Student: The target is a peptidase C39-like domain-containing protein from Bacillales.

Target sequence: MVSQYDTSVKAAWRDSACGPTATHIVLSHYGLTYSINELYRTLGTTRLGLFTPCLIRNAKRLLGDDFVVARASVKTVMQLLDCHLPVLAKFDCFTSCTPWRKAYYRYHWVVLTDYYLQHGQLHFIGNSNGNIFTFDYATSAHALTFVQLTKRDSPLR

Starting minibinder: SNPNDEFLDHFTNDSLGWFMEEIAEQLEKMKAFAPAKIVKKYEKQLKKLQKEFEAAGKKYNKKERKKMFKKLEKLFLDVMKSKPKEYKKAKAAQ

The two are predicted to dock like this:
């Protein structure tokens, strides 16, 4: 189980380490073993969290041309999950147009691993700090950003 | 030093520029519903900070990065407060 709150994570960084933690989980899928502390530093994480441009640009620099690192549409996310490829997602109500509306998380980076339809409603299955959870897409869509971080040799291509 | 500022030991000048890009992205989205005068006000503030950074060759030491980060944080918070207010006004006018 991998968590931003593990004692191995620097105490001063734990509260803002969800981005590095989610990234660690995705990279572990590809057999890459960067520590959460190393990713916190390398991805440019701040006390405000991990900005999406910092994640994308720093991950591209770290991983090189072997990986696709880019914002993804819901459609692309579903295609990646159909191929059993994990996807990064950020909940961020603060930067939404409607910050007073609830979402499953107010601010949090997670890993998406699957989806299903229930009564025509899209639901995602995610990993938050090693805990599996499910959420309704429509309820949280206003706060969500998706980031593809996939190795180019993956079956989808 | 303050533990909340320890990230500045590794937060590079490149990442500082990408924080500016994050703010620019939020302002671009704001154009869909906010008055042009309000968006331009924030764009001018961001451009001033970008020009200061470029004039320094994008080569700030840790103290300079801390000062610029705080300026960007202030601007970011101001934009994030303005954005939902302007969105609400635009929806009310429909």
């Amino acid at each position: 189980m991998v968590s931003q709150y593990d004692t191995s994570v620097k105490a001063a960084w734990r509260d803002s380490a969800c981005g590095p933690t989610a990234t660690h989980i995705v990279l572990s899928h590809y057999g890459l073993t960067y520590s959460i502390n190393e990713l916190y530093r390398t991805l440019g994480t701040t006390r405000l969290g991990l900005f999406t441009p910092c994640l994308i640009r720093n991950a591209k620099r770290l991983l090189g041309d072997d990986f696709v690192v880019a914002r993804a549409s819901v459609k692309t996310v579903m295609q990646l999950l159909d191929c059993h490829l994990p996807v990064l997602a950020k909940f961020d109500c603060f930067t939404s147009c409607t910050p007073w509306r609830k979402a499953y998380y107010r601010y949090h980076w997670v890993v998406l691993t699957d989806y299903y339809l229930q009564h025509g409603q899209l639901h995602f299955i995610g990993n938050s700090n090693g805990n599996i959870f499910t959420f309704d897409y429509a309820t949280s869509a206003h706060a969500l950003t998706f980031v593809q971080l996939t190795k180019r040799d993956s079956p989808l291509r | 030093s303050n533990p909340n500022d320890e990230f500045l030991d590794h937060f590079t000048n490149d990442s500082l520029g990408w924080f500016m890009e994050e703010i620019a992205e939020q302002l671009e989205k704001m154009k869909a519903f906010a008055p042009a005068k309000i968006v331009k006000k924030y764009e001018k503030q961001l451009k001033k900070l970008q020009k200061e950074f470029e004039a320094a060759g994008k080569k700030y030491n840790k103290k300079e990065r801390k000062k610029m980060f705080k300026k960007l944080e202030k601007l970011f918070l101001d934009v994030m407060k303005s954005k939902p207010k302007e969105y609400k006004k635009a929806k009310a006018a429909q």

How does this design sit on it?

Tutor: Binder helix 1 and the following loop lie along target K10 to R47. Helix 2 puts W18 and F19 against the target's F51 to N58 stretch, while its D14, E21 and E25 pair with target R61, R57 and R71. Helix 4 reaches the target's F94 to W100 segment. All the structures and effects we discuss are computed, with predictions judged at the interface, and none is measured.

Student: Each step is compared with the reference, the best design so far. What do S15L and E21Q do together?

Tutor: Their predicted effect is strongly negative. In helix 2, S15 hydrogen-bonds to target N58, whereas leucine only rests against target G44. Glutamine also gives up the salt bridge from E21 to target R57. Either loss could contribute.

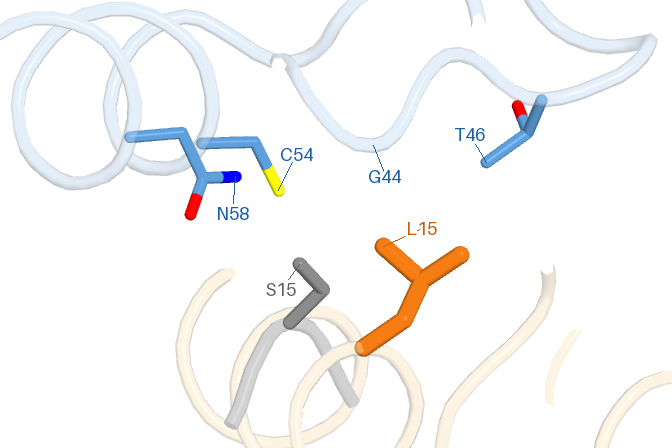
S15L near target G44, T46, C54 and N58, with the old side chain gray, the new one orange and target residues blue. Here and below, any dashes link polar atoms that lie close in one sampled model; the text follows the consensus of the predictions, so the two can differ.

Student: What about D14Y, in the same helix?

Tutor: It is predicted to bind much more weakly. Tyrosine still touches target R61 but cannot supply the aspartate's salt bridge, and binder D5 loses its pairing with target R47. R61 seems to want an opposite charge.

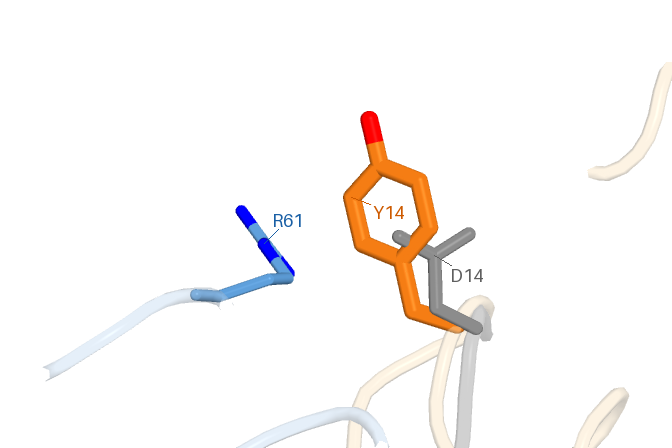
D14Y beside target R61.

Student: And S15Q alone?

Tutor: The calculation strongly disfavors it. Like leucine, glutamine meets target G44 and loses the bond to N58. It can form hydrogen bonds, so its length is the likelier problem.

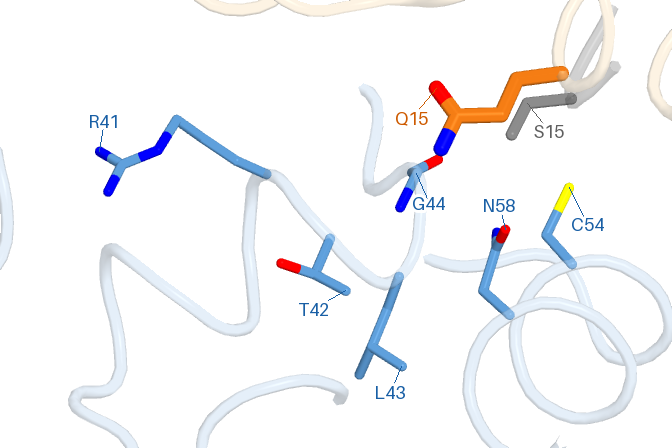
S15Q with target G44, C54 and N58.

Student: What happens with E22K?

Tutor: It is predicted to be very damaging. E22, in helix 2, lies against target F51 and P53, but the lysine variant cannot be placed reliably. A positive charge near target R71 and K90 may be repelled, though that is an inference.

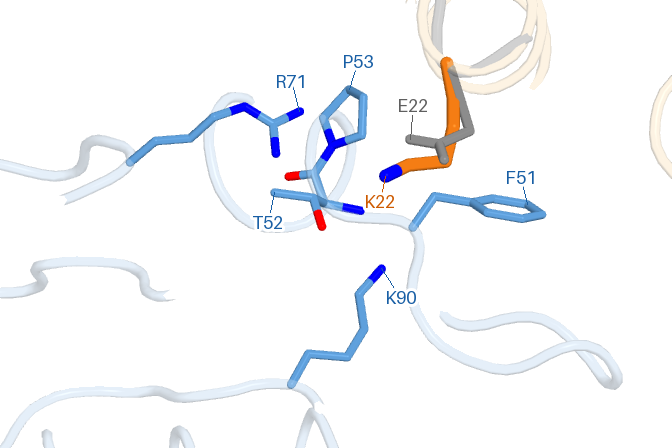
E22K laid onto the earlier pose, with target F51, P53, R71 and K90.

Student: And its neighbor, with E21Y?

Tutor: That is predicted to be tolerated, with no clear change. The salt bridge to target R57 goes, and the ring settles against target P53, perhaps compensating. This also points to S15L as the likelier cause of the first step's loss. The reference stays.

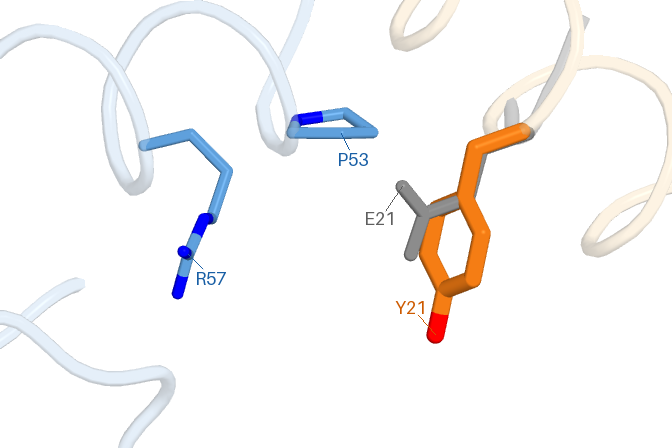
E21Y with target P53 and R57.

Student: How do W18F and P84Q fare?

Tutor: Their predicted effect is neutral. Phenylalanine reaches the same target residues as tryptophan, P53, C54, R57 and N58, so a smaller ring appears sufficient. In helix 4, glutamine keeps the proline's contact with target P99 but loses W100.

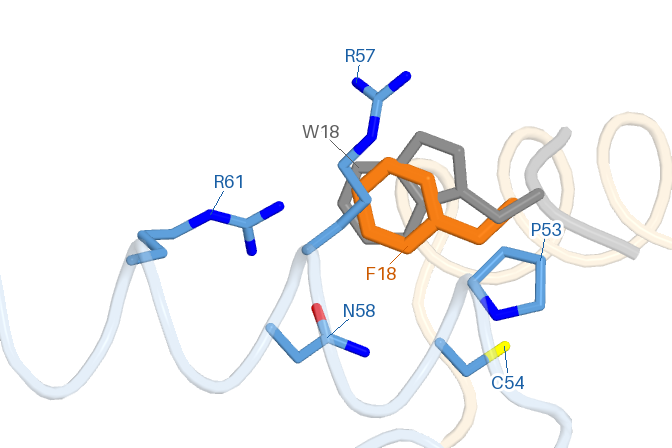
W18F with target P53, C54, R57, N58 and R61.

Student: What of Q26K with F69D?

Tutor: The pair is predicted to impair binding severely, and no dependable arrangement emerges. Q26 in helix 2 touches target T95, and F69 in helix 4 covers target T46. Putting a charge where a ring packs could be costly, but the replacements cannot be separated.

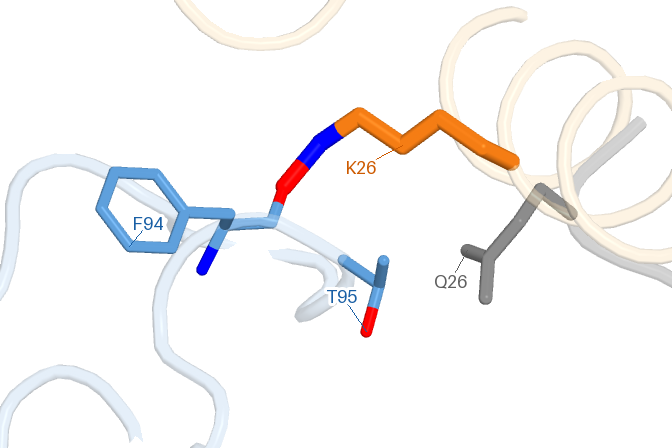
Q26K with target F94 and T95.

Student: And F11Q, in the loop after helix 1?

Tutor: Its predicted effect is strongly negative. The ring lies over target G44 and T46. Glutamine instead hydrogen-bonds to the backbone of target T45, while binder F7 loses T46 too. The new bond apparently cannot replace that nonpolar cover.

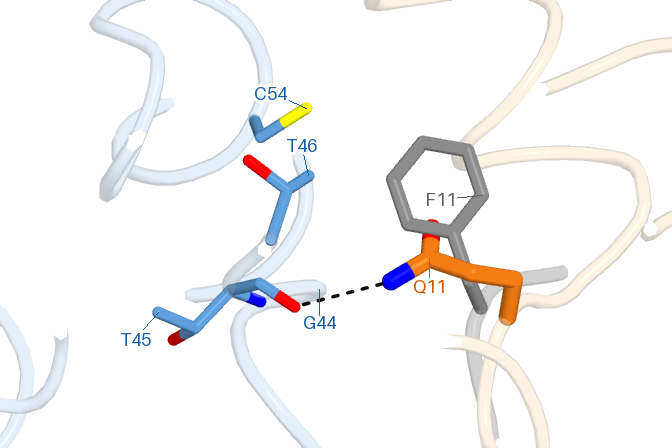
F11Q with target G44, T45 and T46.

Student: What does S15D do?

Tutor: It is predicted to improve binding and becomes the reference. Aspartate keeps the hydrogen bond to target N58, and binder H10 gains one to the backbone of target Y40, although D5 loses its salt bridge with target R47. A short polar side chain seems to fit where longer ones miss N58.

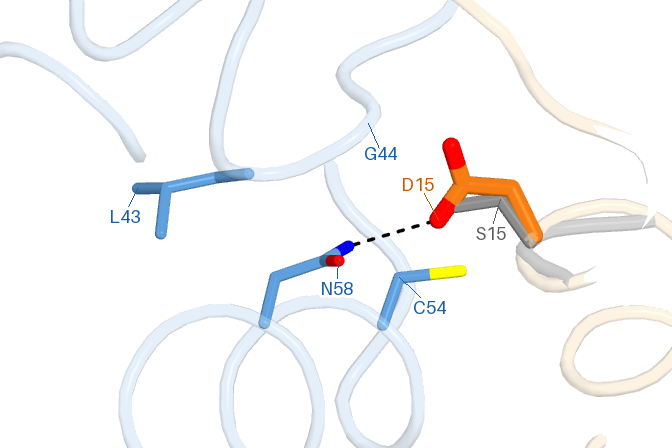
S15D with target G44, C54 and N58.

Student: With that in place, what about N4E?

Tutor: The calculation shows no real preference. At this helix 1 position, asparagine and glutamate both merely graze target R47, and the added charge forms no salt bridge.

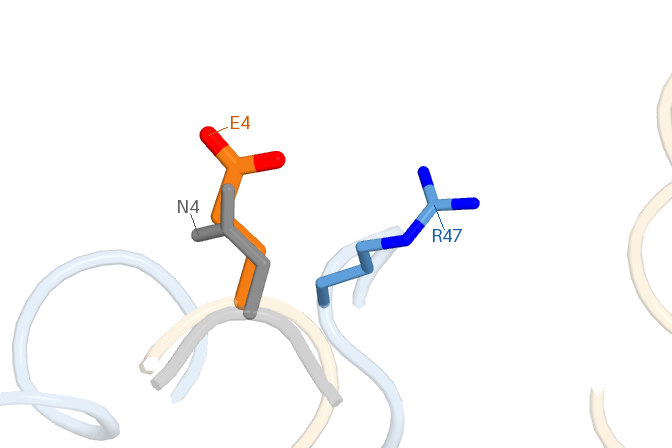
N4E near target R47.

Student: And K83I with P84A, in helix 4?

Tutor: This design is predicted to bind more tightly, so both replacements join the reference. K83's hydrogen bond to the backbone of target T95 goes, as do P84's contacts with target P99 and W100, and neither new residue touches the target steadily. Elsewhere, binder D15, F19 and E22 gain contacts with target C54, L48 and F51, respectively. Removing a proline may let the helix settle better, but neither replacement can be credited alone.

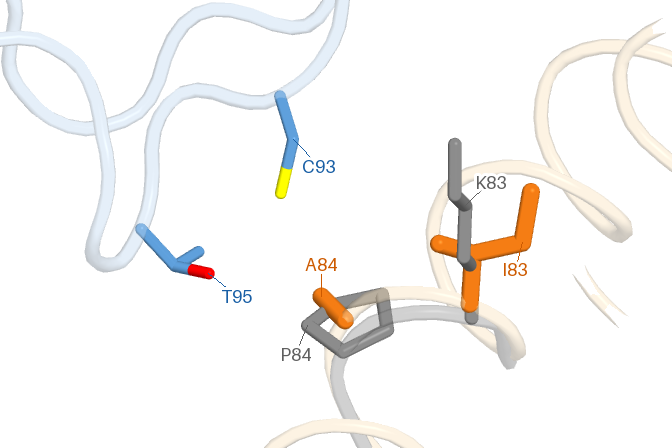
K83I and P84A near target C93 and T95, with the old binder laid onto the new pose.

Student: What about F19L with E22V?

Tutor: Together they are predicted to be highly damaging, leaving the binder's placement uncertain. In the reference, F19 lies against target L48 and F51. E22 now touches target F51 and P53, pairs with K90, and hydrogen-bonds to Y107 and the T52 backbone. Losing the ring or those polar links could matter, and valine also suits helices poorly.

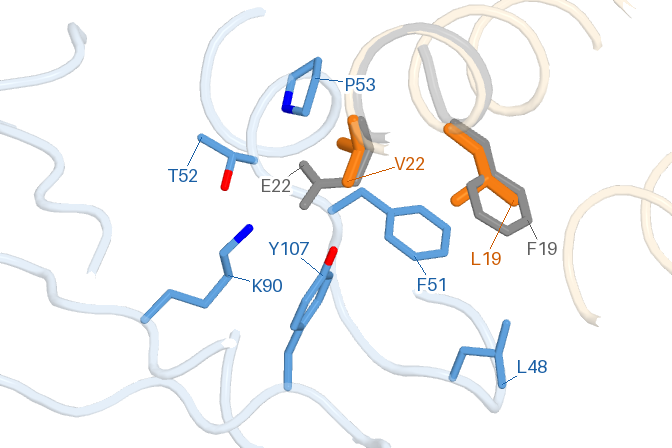
F19L and E22V laid onto the earlier pose, with target L48, F51, K90 and Y107.

Student: And D5P, in helix 1?

Tutor: It is heavily disfavored by the calculation. D5 now only brushes target R47, and proline makes no lasting contact, yet the binder shifts. Its H10 and E22 lose their bonds to the backbone of target Y40 and T52. Proline probably disturbs the helix, with effects well beyond its own position.

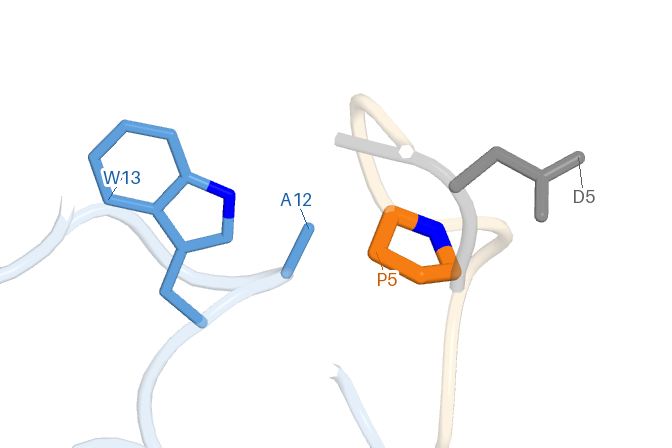
D5P near target A12 and W13, with the old binder laid onto the new pose.

Student: What does D15N do?

Tutor: Predicted binding is essentially unchanged, and the reference keeps aspartate. Asparagine retains both the contact with target C54 and the bond to N58, suggesting that size and hydrogen bonding matter more here than charge.

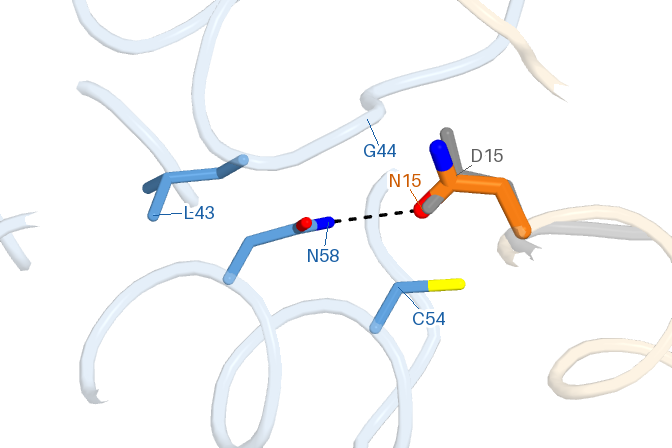
D15N with target C54 and N58.

Student: How about K81E, in helix 4?

Tutor: Its predicted effect is negligible. Lysine has no stable partner on the target, while glutamate touches target F94, a contact that seems to add little.

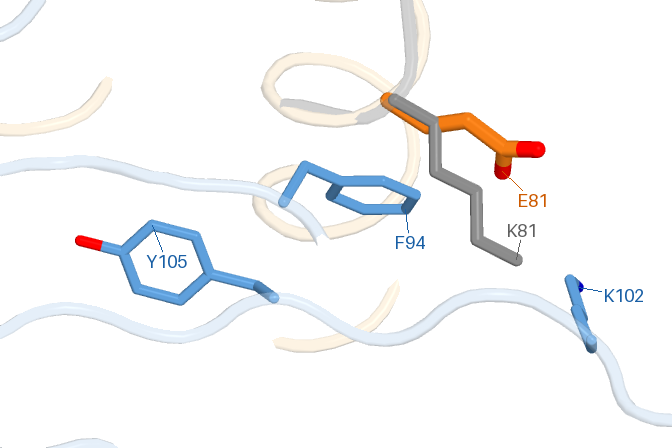
K81E with target F94, K102 and Y105.

Student: And E22A with Y87R?

Tutor: The pair is predicted to be tolerated, without a gain. Alanine keeps target F51 and P53 but loses the glutamate's polar links. Arginine in helix 4 touches target H142 as tyrosine does, and binder N4 gains a backbone hydrogen bond with target R47. Those E22 links thus look dispensable here, perhaps because alanine also removes a negative charge near target D92. Their loss alone is unlikely to explain the lysine and valine results.

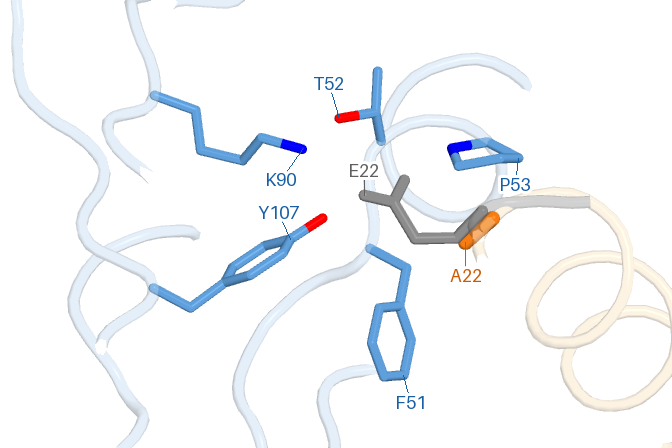
E22A with target F51, P53, K90 and Y107.

Student: What about P3A with A84G?

Tutor: The calculation rates them level with the reference. Binder position 3 skims target A12 with either residue, and G84 only just reaches target F94. Both appear peripheral.

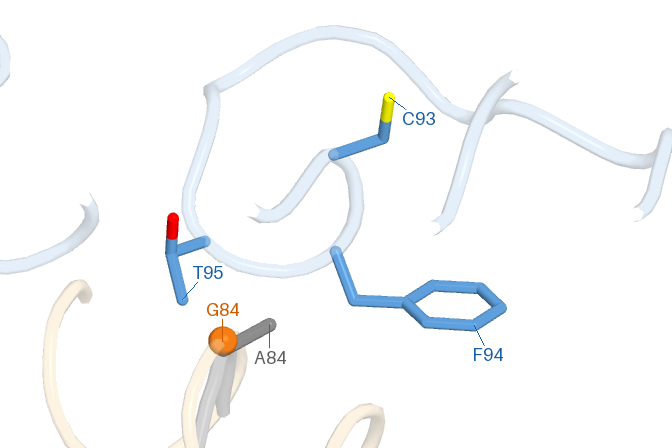
A84G near target C93, F94 and T95.

Student: Which design is best overall?

Tutor: The one carrying S15D, K83I and P84A. It is predicted to bind much more tightly than the start, with a confidently modelled interface.

Final sequence: SNPNDEFLDHFTNDDLGWFMEEIAEQLEKMKAFAPAKIVKKYEKQLKKLQKEFEAAGKKYNKKERKKMFKKLEKLFLDVMKSIAKEYKKAKAAQ

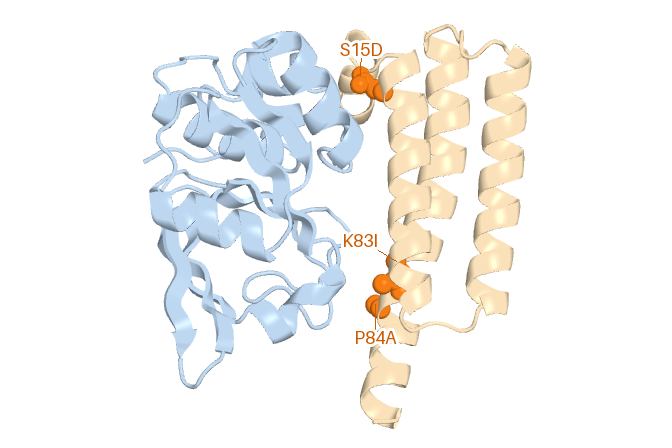
The final complex, with the target pale blue, the binder pale orange and side chains that differ from the start as orange spheres.

Student: So what does this target want from a binder?

Tutor: The predictions favor an acid at binder position 14 for target R61, and a short hydrogen-bonding residue, aspartate or asparagine, at 15 for target N58. They favor nonpolar cover from F11 over target T46, and accommodate either tryptophan or phenylalanine at 18 over target P53 and C54. F19 and F69, beside target L48, look worth keeping, though each is changed only in a pair. Position 21 accepts glutamate or tyrosine, and 22 accepts glutamate or, alongside Y87R, alanine. In helix 4, isoleucine at 83 and alanine at 84 are favored together, despite making no steady contact. The calculations argue against longer side chains at 15, tyrosine at 14, glutamine at 11, lysine at 22 and proline at 5.